Target, hybrid signal transduction histidine kinase I from Cytophagales: MESSLAGVRVLIVDDNTLNLKLFSKLIAKWGAMTATAENGKQAVDMVRQHQENLTPYHVIIMDLQMPVMDGATACRTIREFDQSVVILAASANELLKEEMMLSGFTDCVLKPFDTAQLHEKLIASIT

Starting minibinder: PRRYTREEAREALLREFLKWMERGDYDIAELWLQFMMVLLGAGNPEVRRLARALYEARRRAAQ

Structure prediction before any mutation:
């Protein structure tokens, strides 16, 4: 388990500092390299920069409701230049499949989530 | 769409807190406790008991 995400770059996007800290610690325990963004605009900028630098993110965990730019808008913006990155929507409610497809999300995780659910979704996203 | 009830959320957060307490990772356990404080309030009796348990566990680990 602890190296199951070795070599994986994960971006965690959430305006709540507690969410950022928790997900960073959990995901790093599984061997991933993690970075955090506090809104959708920052996330888009970071994804673009890393793609230009040839160190692209493999997975983004994207909160839906954030100030400045929400998660759906950020997801659509990222899909304009990165079609391959996995983007998991983080939501208090299940998203309809149509809503995910229209925004470009790969899948979703429910809040609050447990460690096993988060790990399972991340593993599924890279295999 | 499905959403967690308050009681379901409390149970999930408690389960995670206890799991990480048992593993001895008190930094992660504390983060789960902070989620419980947001949900239930810092003055909630369960939150206060868990906070005390965390404090005692950290103290014993620090010697």
């Amino acid at each position: 388990m602890e190296s199951s995400l070795a070599g994986v770059r994960v971006l965690i996007v959430d305006d709540n500092t507690l969410n950022l800290k928790l997900f960073s610690k959990l995901i790093a325990k599984w061997g991933a390299m993690t970075a955090t963004a506090e809104n959708g605009k920052q996330a888009v900028d970071m994804v673009r920069q890393h793609q230009e630098n040839l160190t692209p993110y493999h997975v983004i965990i994207m909160d839906l409701q954030m100030p400045v730019m929400d998660g759906a808008t950020a997801c659509r913006t990222i899909r304009e230049f990165d079609q391959s990155v996995v983007i998991l929507a983080a939501s208090a409610n299940e998203l309809l499949k149509e809503e995910m497809m229209l925004s470009g999300f790969t899948d979703c995780v429910l809040k609050p989530f447990d460690t096993a659910q988060l790990h399972e979704k991340l593993i599924a996203s890279i295999t | 769409p499905r959403r967690y009830t308050r009681e379901e959320a409390r149970e999930a957060l408690l389960r995670e807190f206890l799991k990480w307490m048992e593993r001895g990772d008190y930094d992660i356990a504390e983060l789960w406790l902070q989620f419980m404080m947001v949900l239930l309030g810092a003055g909630n009796p369960e939150v206060r008991r868990l906070a005390r348990a965390l404090y005692e566990a950290r103290r014993r680990a620090a010697q």

All structures and outcomes here are computed predictions, with no laboratory measurement behind them.

## Step 1: Gln34

The predicted effect of binder glutamine 34 to leucine on binding is negative. Gln34, in helix 2, rests against target Leu18, whereas the variant cannot be placed reliably on the target. The polar amide may suit this position despite its hydrophobic neighbour. The starting design remains the running best.

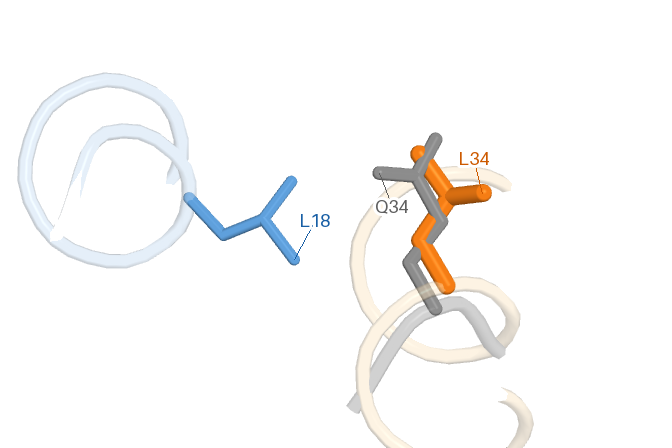
Glutamine 34 to leucine beside target Leu18, with the old side chain gray, the new one orange and the target blue. In every panel, a dashed line is a polar contact in that particular model; the text counts only contacts that most of the models share.

## Step 2: Tyr55

When tyrosine 55 to arginine is applied, predicted binding strengthens. Neither residue at this helix 3 position touches the target consistently, so the contacts do not explain the gain. Arg55 is carried forward.

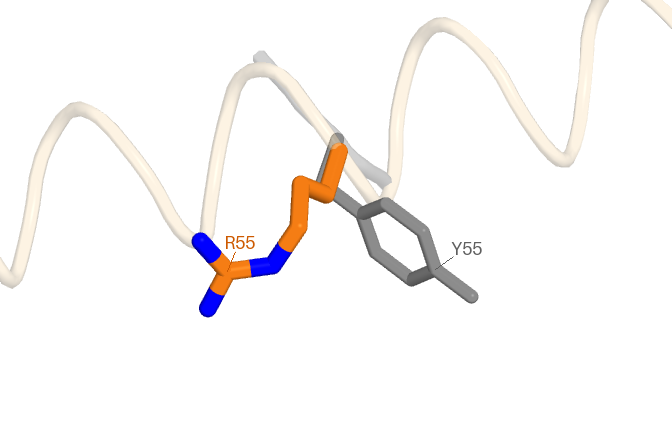
Tyrosine 55 to arginine, with no target residue close enough to draw.

## Step 3: Arg3

Given arginine 3 to proline, the design is expected to bind about as well. Arg3, in the N-terminal loop, grazes target Asn93. Proline sits more closely against it without evident benefit, and Arg3 stays.

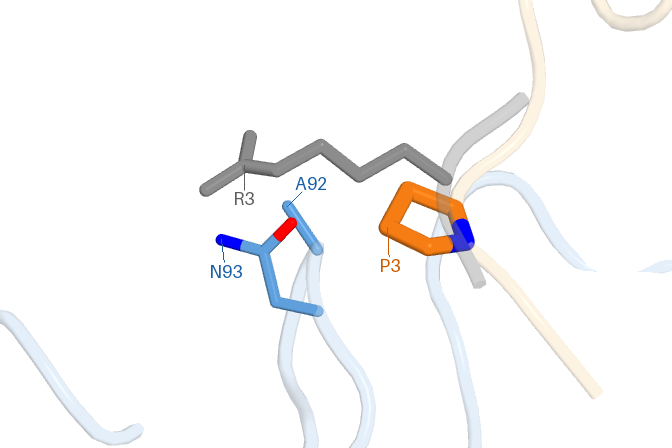
Arginine 3 to proline beside target Ala92 and Asn93.

## Step 4: Leu13

The computed effect of leucine 13 to alanine is negative. Neither side chain at this helix 1 position holds a target contact, but binder Phe35 loses its packing against target Asn19 and Leu22. Leucine's bulk may support the binding face from behind, and it is retained.

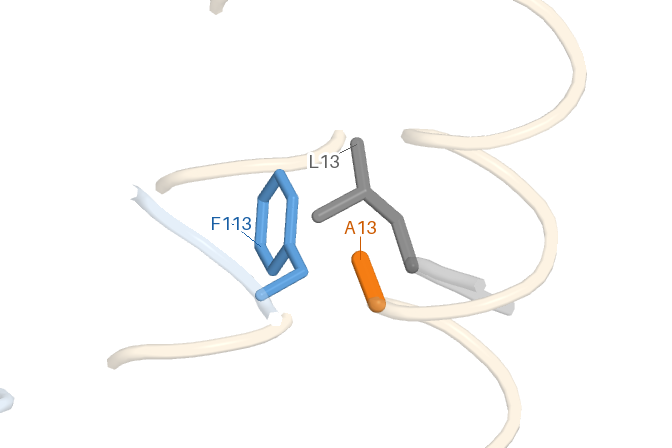
Leucine 13 to alanine near target Phe113.

## Step 5: Glu16

When glutamate 16 to aspartate is applied, modelled binding weakens sharply. Glu16, in helix 1, lies against target Thr115 and hydrogen bonds to its side chain and backbone, despite the like charge of target Asp114 nearby. The variant has no dependable binding position and is dropped. Aspartate keeps the charge but is one carbon shorter, suggesting that reach matters.

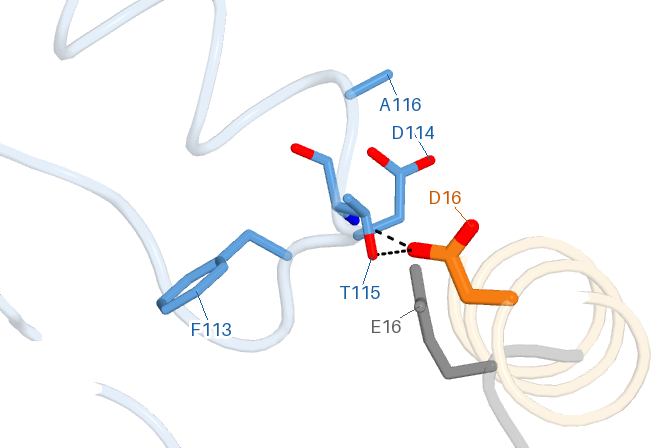
Glutamate 16 to aspartate beside target Phe113, Asp114, Thr115 and Ala116.

## Step 6: Arg3

Given arginine 3 to lysine, the design is predicted to bind much as before. Both residues are positive and only brush target Asn93. The running best is unchanged.

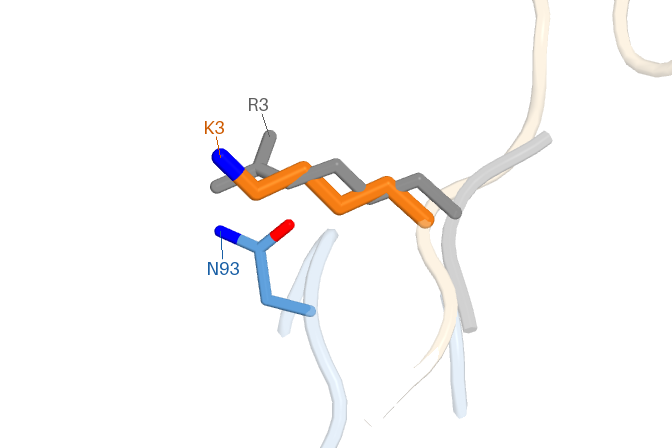
Arginine 3 to lysine beside target Asn93.

## Step 7: Arg2 and Glu16

The predicted effect of arginine 2 to methionine with glutamate 16 to aspartate is strongly negative. Loop residue Arg2 only skims target Glu94, while Glu16 hydrogen bonds to target Thr115. The variant's placement is uncertain, and it is discarded. Asp16 alone causes a similar loss in step 5 and could account for this one.

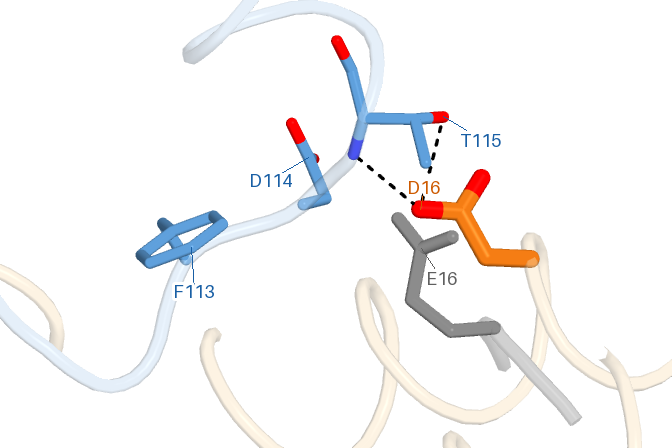
Glutamate 16 to aspartate beside target Phe113, Asp114 and Thr115.

## Step 8: Leu13

When leucine 13 to valine is applied, computed binding stays about the same. Valine gains contact with target Phe113 but brings no advantage, so Leu13 stays. Unlike alanine, it may retain enough hydrophobic bulk to support the interface.

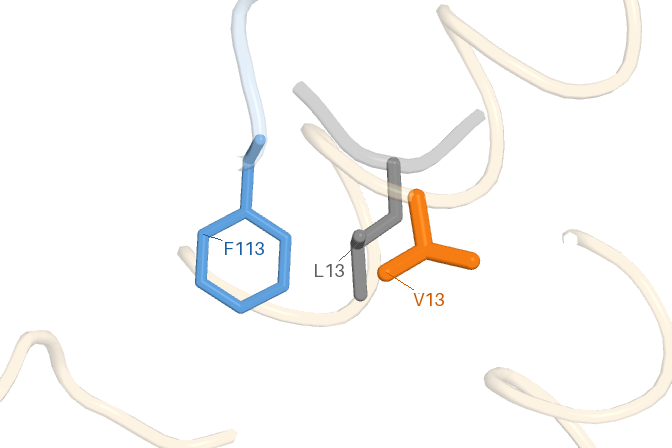
Leucine 13 to valine near target Phe113.

## Step 9: Glu16 and Phe35

Given glutamate 16 to lysine and phenylalanine 35 to leucine, the design is expected to bind far worse. No reliable complex emerges. Lysine cannot accept hydrogen bonds from target Thr115 as glutamate can, and leucine lacks the ring that helix 2 lays against target Leu18, Asn19 and Leu22. Either loss could contribute, and neither substitution is kept.

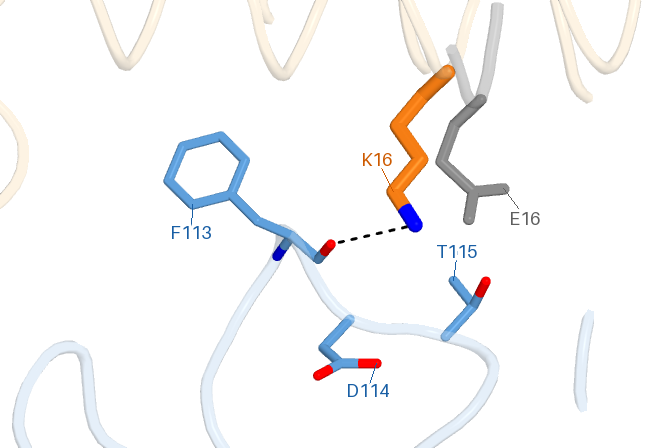
Glutamate 16 to lysine beside target Phe113, Asp114 and Thr115.

## Step 10: Arg3, Ala12 and Leu31

The modelled effect of arginine 3 to serine, alanine 12 to histidine and leucine 31 to tyrosine is strongly negative. Arg3 and helix 1 residue Ala12 have little target contact, whereas Leu31 in helix 2 nestles against target Lys21, Leu22 and Lys25. The variant lacks a trustworthy placement and is set aside. Tyrosine may crowd this patch, but its effect is not isolated.

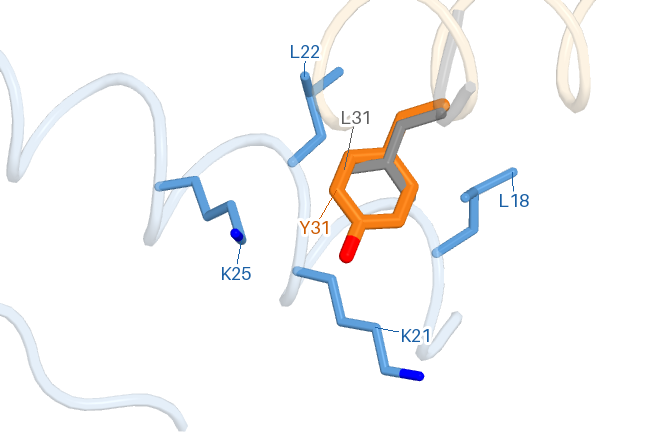
Leucine 31 to tyrosine among target Leu18, Lys21, Leu22 and Lys25.

## Step 11: Leu13 and Asp27

When leucine 13 to valine and aspartate 27 to alanine are applied, predicted binding weakens. Position 13 makes no lasting contact here, and position 27 in helix 2 grazes target Lys25 either way. Elsewhere, binder Glu16 loses its hydrogen bond to the target Thr115 backbone, and binder Trp20 parts from target Lys29. Valine alone is neutral, which implicates Ala27 or the combination. Neither is kept.

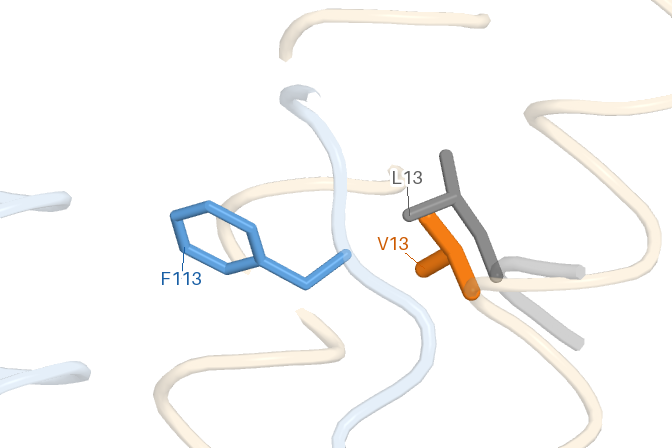
Leucine 13 to valine near target Phe113.

## Step 12: Tyr4, Ala9 and Phe35

Given tyrosine 4 to proline, alanine 9 to threonine and phenylalanine 35 to tyrosine, the design is expected to bind better. Loop position 4 gives up faint contacts with target Leu110 and Phe113, while position 9 in helix 1 has no consistent partner before or after.

Tyr35 keeps a ring against target Leu18 and Leu22 and now hydrogen bonds to target Asn19. That bond plausibly helps, although the individual contributions are unresolved. All three substitutions enter the running best.

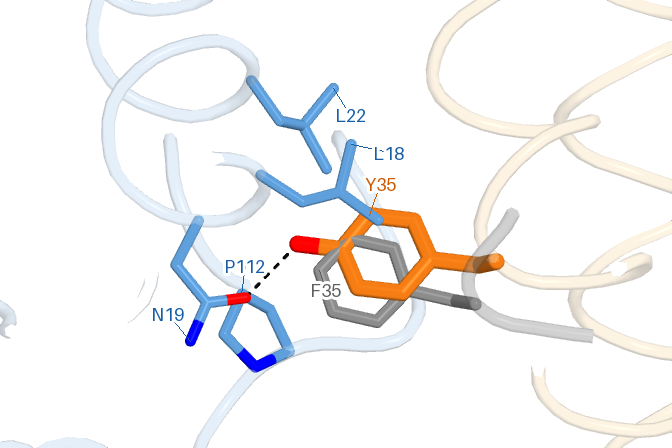
Phenylalanine 35 to tyrosine among target Leu18, Asn19, Leu22 and Pro112.

## Step 13: Ile28

The predicted effect of isoleucine 28 to glutamate is strongly negative. Ile28, in helix 2, leans on target Lys25 and Leu26, and the variant finds no convincing fit. Burying a carboxylate against leucine probably costs more than attraction to lysine repays. Ile28 stays.

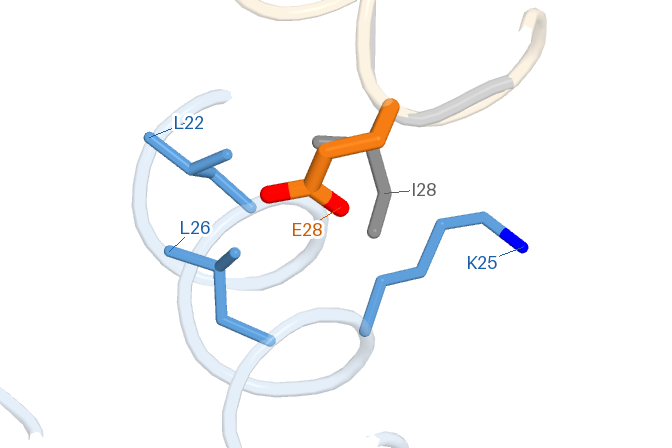
Glutamate replacing isoleucine 28, overlaid on the earlier pose beside target Leu22, Lys25 and Leu26.

## Step 14: Pro1, Glu16 and Leu31

When proline 1 to valine, glutamate 16 to arginine and leucine 31 to lysine are applied, computed binding weakens greatly. Pro1 only brushes target Glu94, but Glu16 hydrogen bonds to target Thr115, and Leu31 covers target Leu18, Lys21, Leu22 and Lys25. The variant cannot be positioned with confidence and is dropped. Losing the hydrogen bond acceptor and bringing a positive charge near leucines and lysines may both contribute.

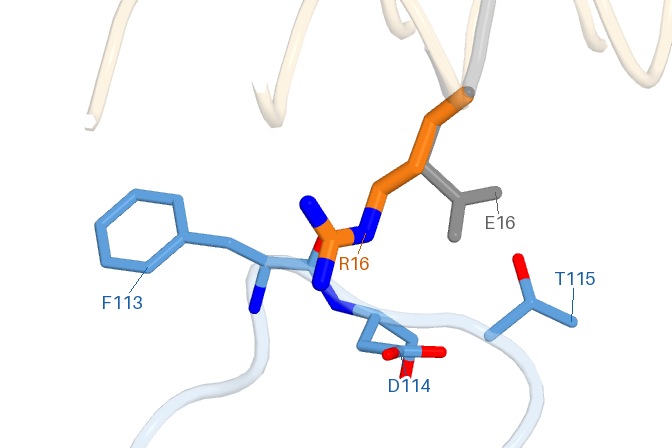
Glutamate 16 to arginine, overlaid on the earlier pose beside target Phe113, Asp114 and Thr115.

## Step 15: Pro1

Given proline 1 to asparagine, the design is predicted to bind about equally well. The N-terminus loses its glancing contact with target Glu94, which appears to matter little. Pro1 stays.

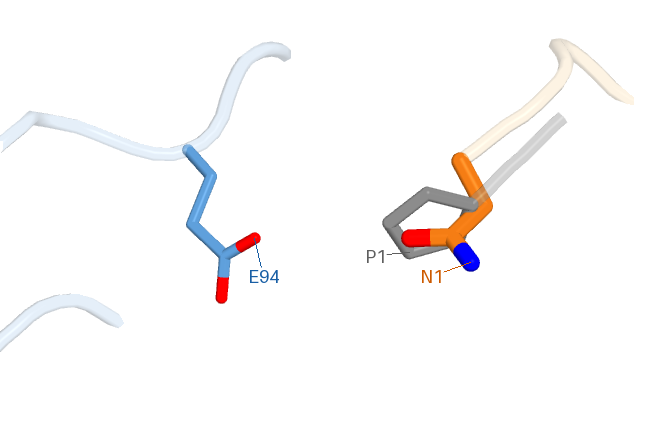
Proline 1 to asparagine near target Glu94.

## Step 16: Arg23 and Trp32

The predicted effect of arginine 23 to glutamate with tryptophan 32 to phenylalanine is strongly positive. Position 23, in helix 1, holds no persistent target contact in either form. Phe32, in helix 2, preserves tryptophan's packing against target Leu22 and Phe113 and adds Thr115.

Elsewhere in the binder, Thr9 meets target Pro112, Lys19 hydrogen bonds to target Thr115, and Asp27 forms a salt bridge with target Lys25. Glu16 no longer presses against the like-charged target Asp114. The smaller ring may let the helices seat better, although the charge reversal could also contribute. Both substitutions are carried forward.

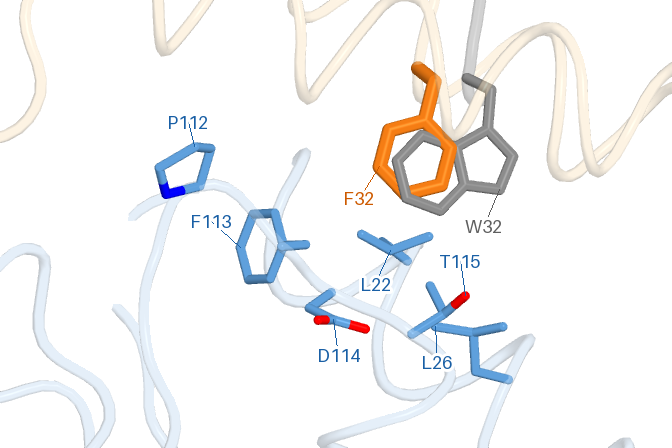
Tryptophan 32 to phenylalanine among target Leu22, Leu26, Phe113 and Thr115.

## Step 17: Thr9 and Tyr35

When threonine 9 to alanine and tyrosine 35 to histidine are applied, modelled binding weakens. Ala9 scarcely reaches target Pro112. His35 still touches target Leu18 and Leu22 and hydrogen bonds to Asn19, but loses tyrosine's contact with target Phe113 and its hydrogen bonds to the Leu18 and Asn19 backbone. Either smaller side chain may fall short, and neither is kept.

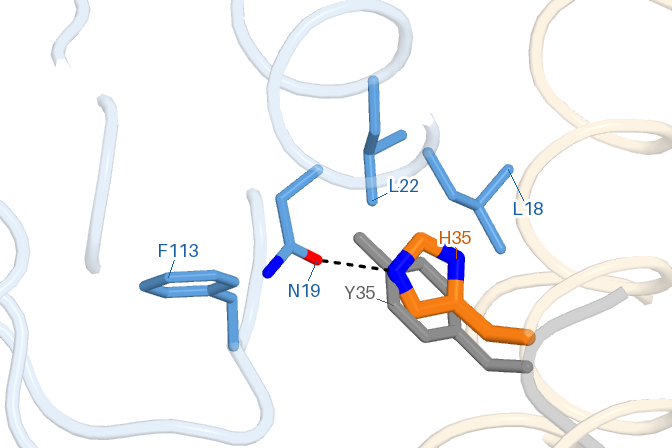
Tyrosine 35 to histidine among target Leu18, Asn19, Leu22 and Phe113.

## Final design

The best design overall comes from step 16: PRRPTREETREALLREFLKWMEEGDYDIAELFLQYMMVLLGAGNPEVRRLARALREARRRAAQ

It carries Pro4, Thr9, Glu23, Phe32, Tyr35 and Arg55. Its interface is modelled with confidence, and it is predicted to bind far better than the start.

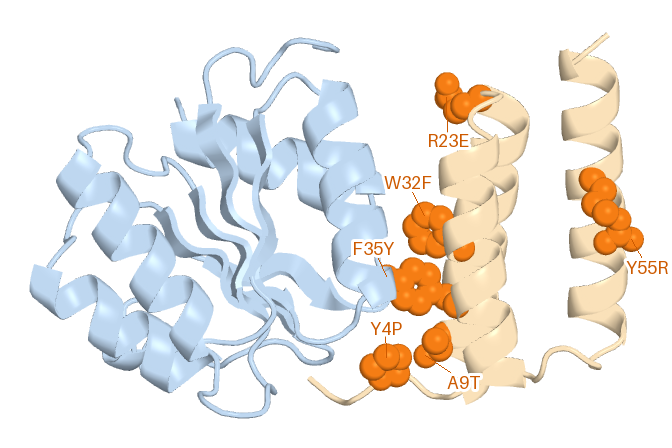
The final complex, with the target pale blue, the binder pale orange and the substituted side chains as orange spheres.

## What the target wants

On binder helix 2, the predictions favor a hydrophobic face, with Ile28, Leu31 and Phe32 covering target Leu18, Leu22, Leu26 and Phe113. Position 35 appears to suit a large ring that also hydrogen bonds to target Asn19, and glutamine fares better than leucine at 34. Phe32 and Tyr35 are supported only in combination with other substitutions.

On helix 1, they favor glutamate at 16, long enough to hydrogen bond to target Thr115 alongside binder Lys19 and Trp20, and leucine or valine at 13. Binder Asp25 and Asp27 pair with target Lys29 and Lys25, respectively. Positions 1 and 3 tolerate the single substitutions tried.

The predictions argue against aspartate at 16, alanine at 13 and glutamate at 28. Combined substitutions also cast doubt on a positive charge at 16, alanine at 27, tyrosine or lysine at 31, and smaller side chains at 35.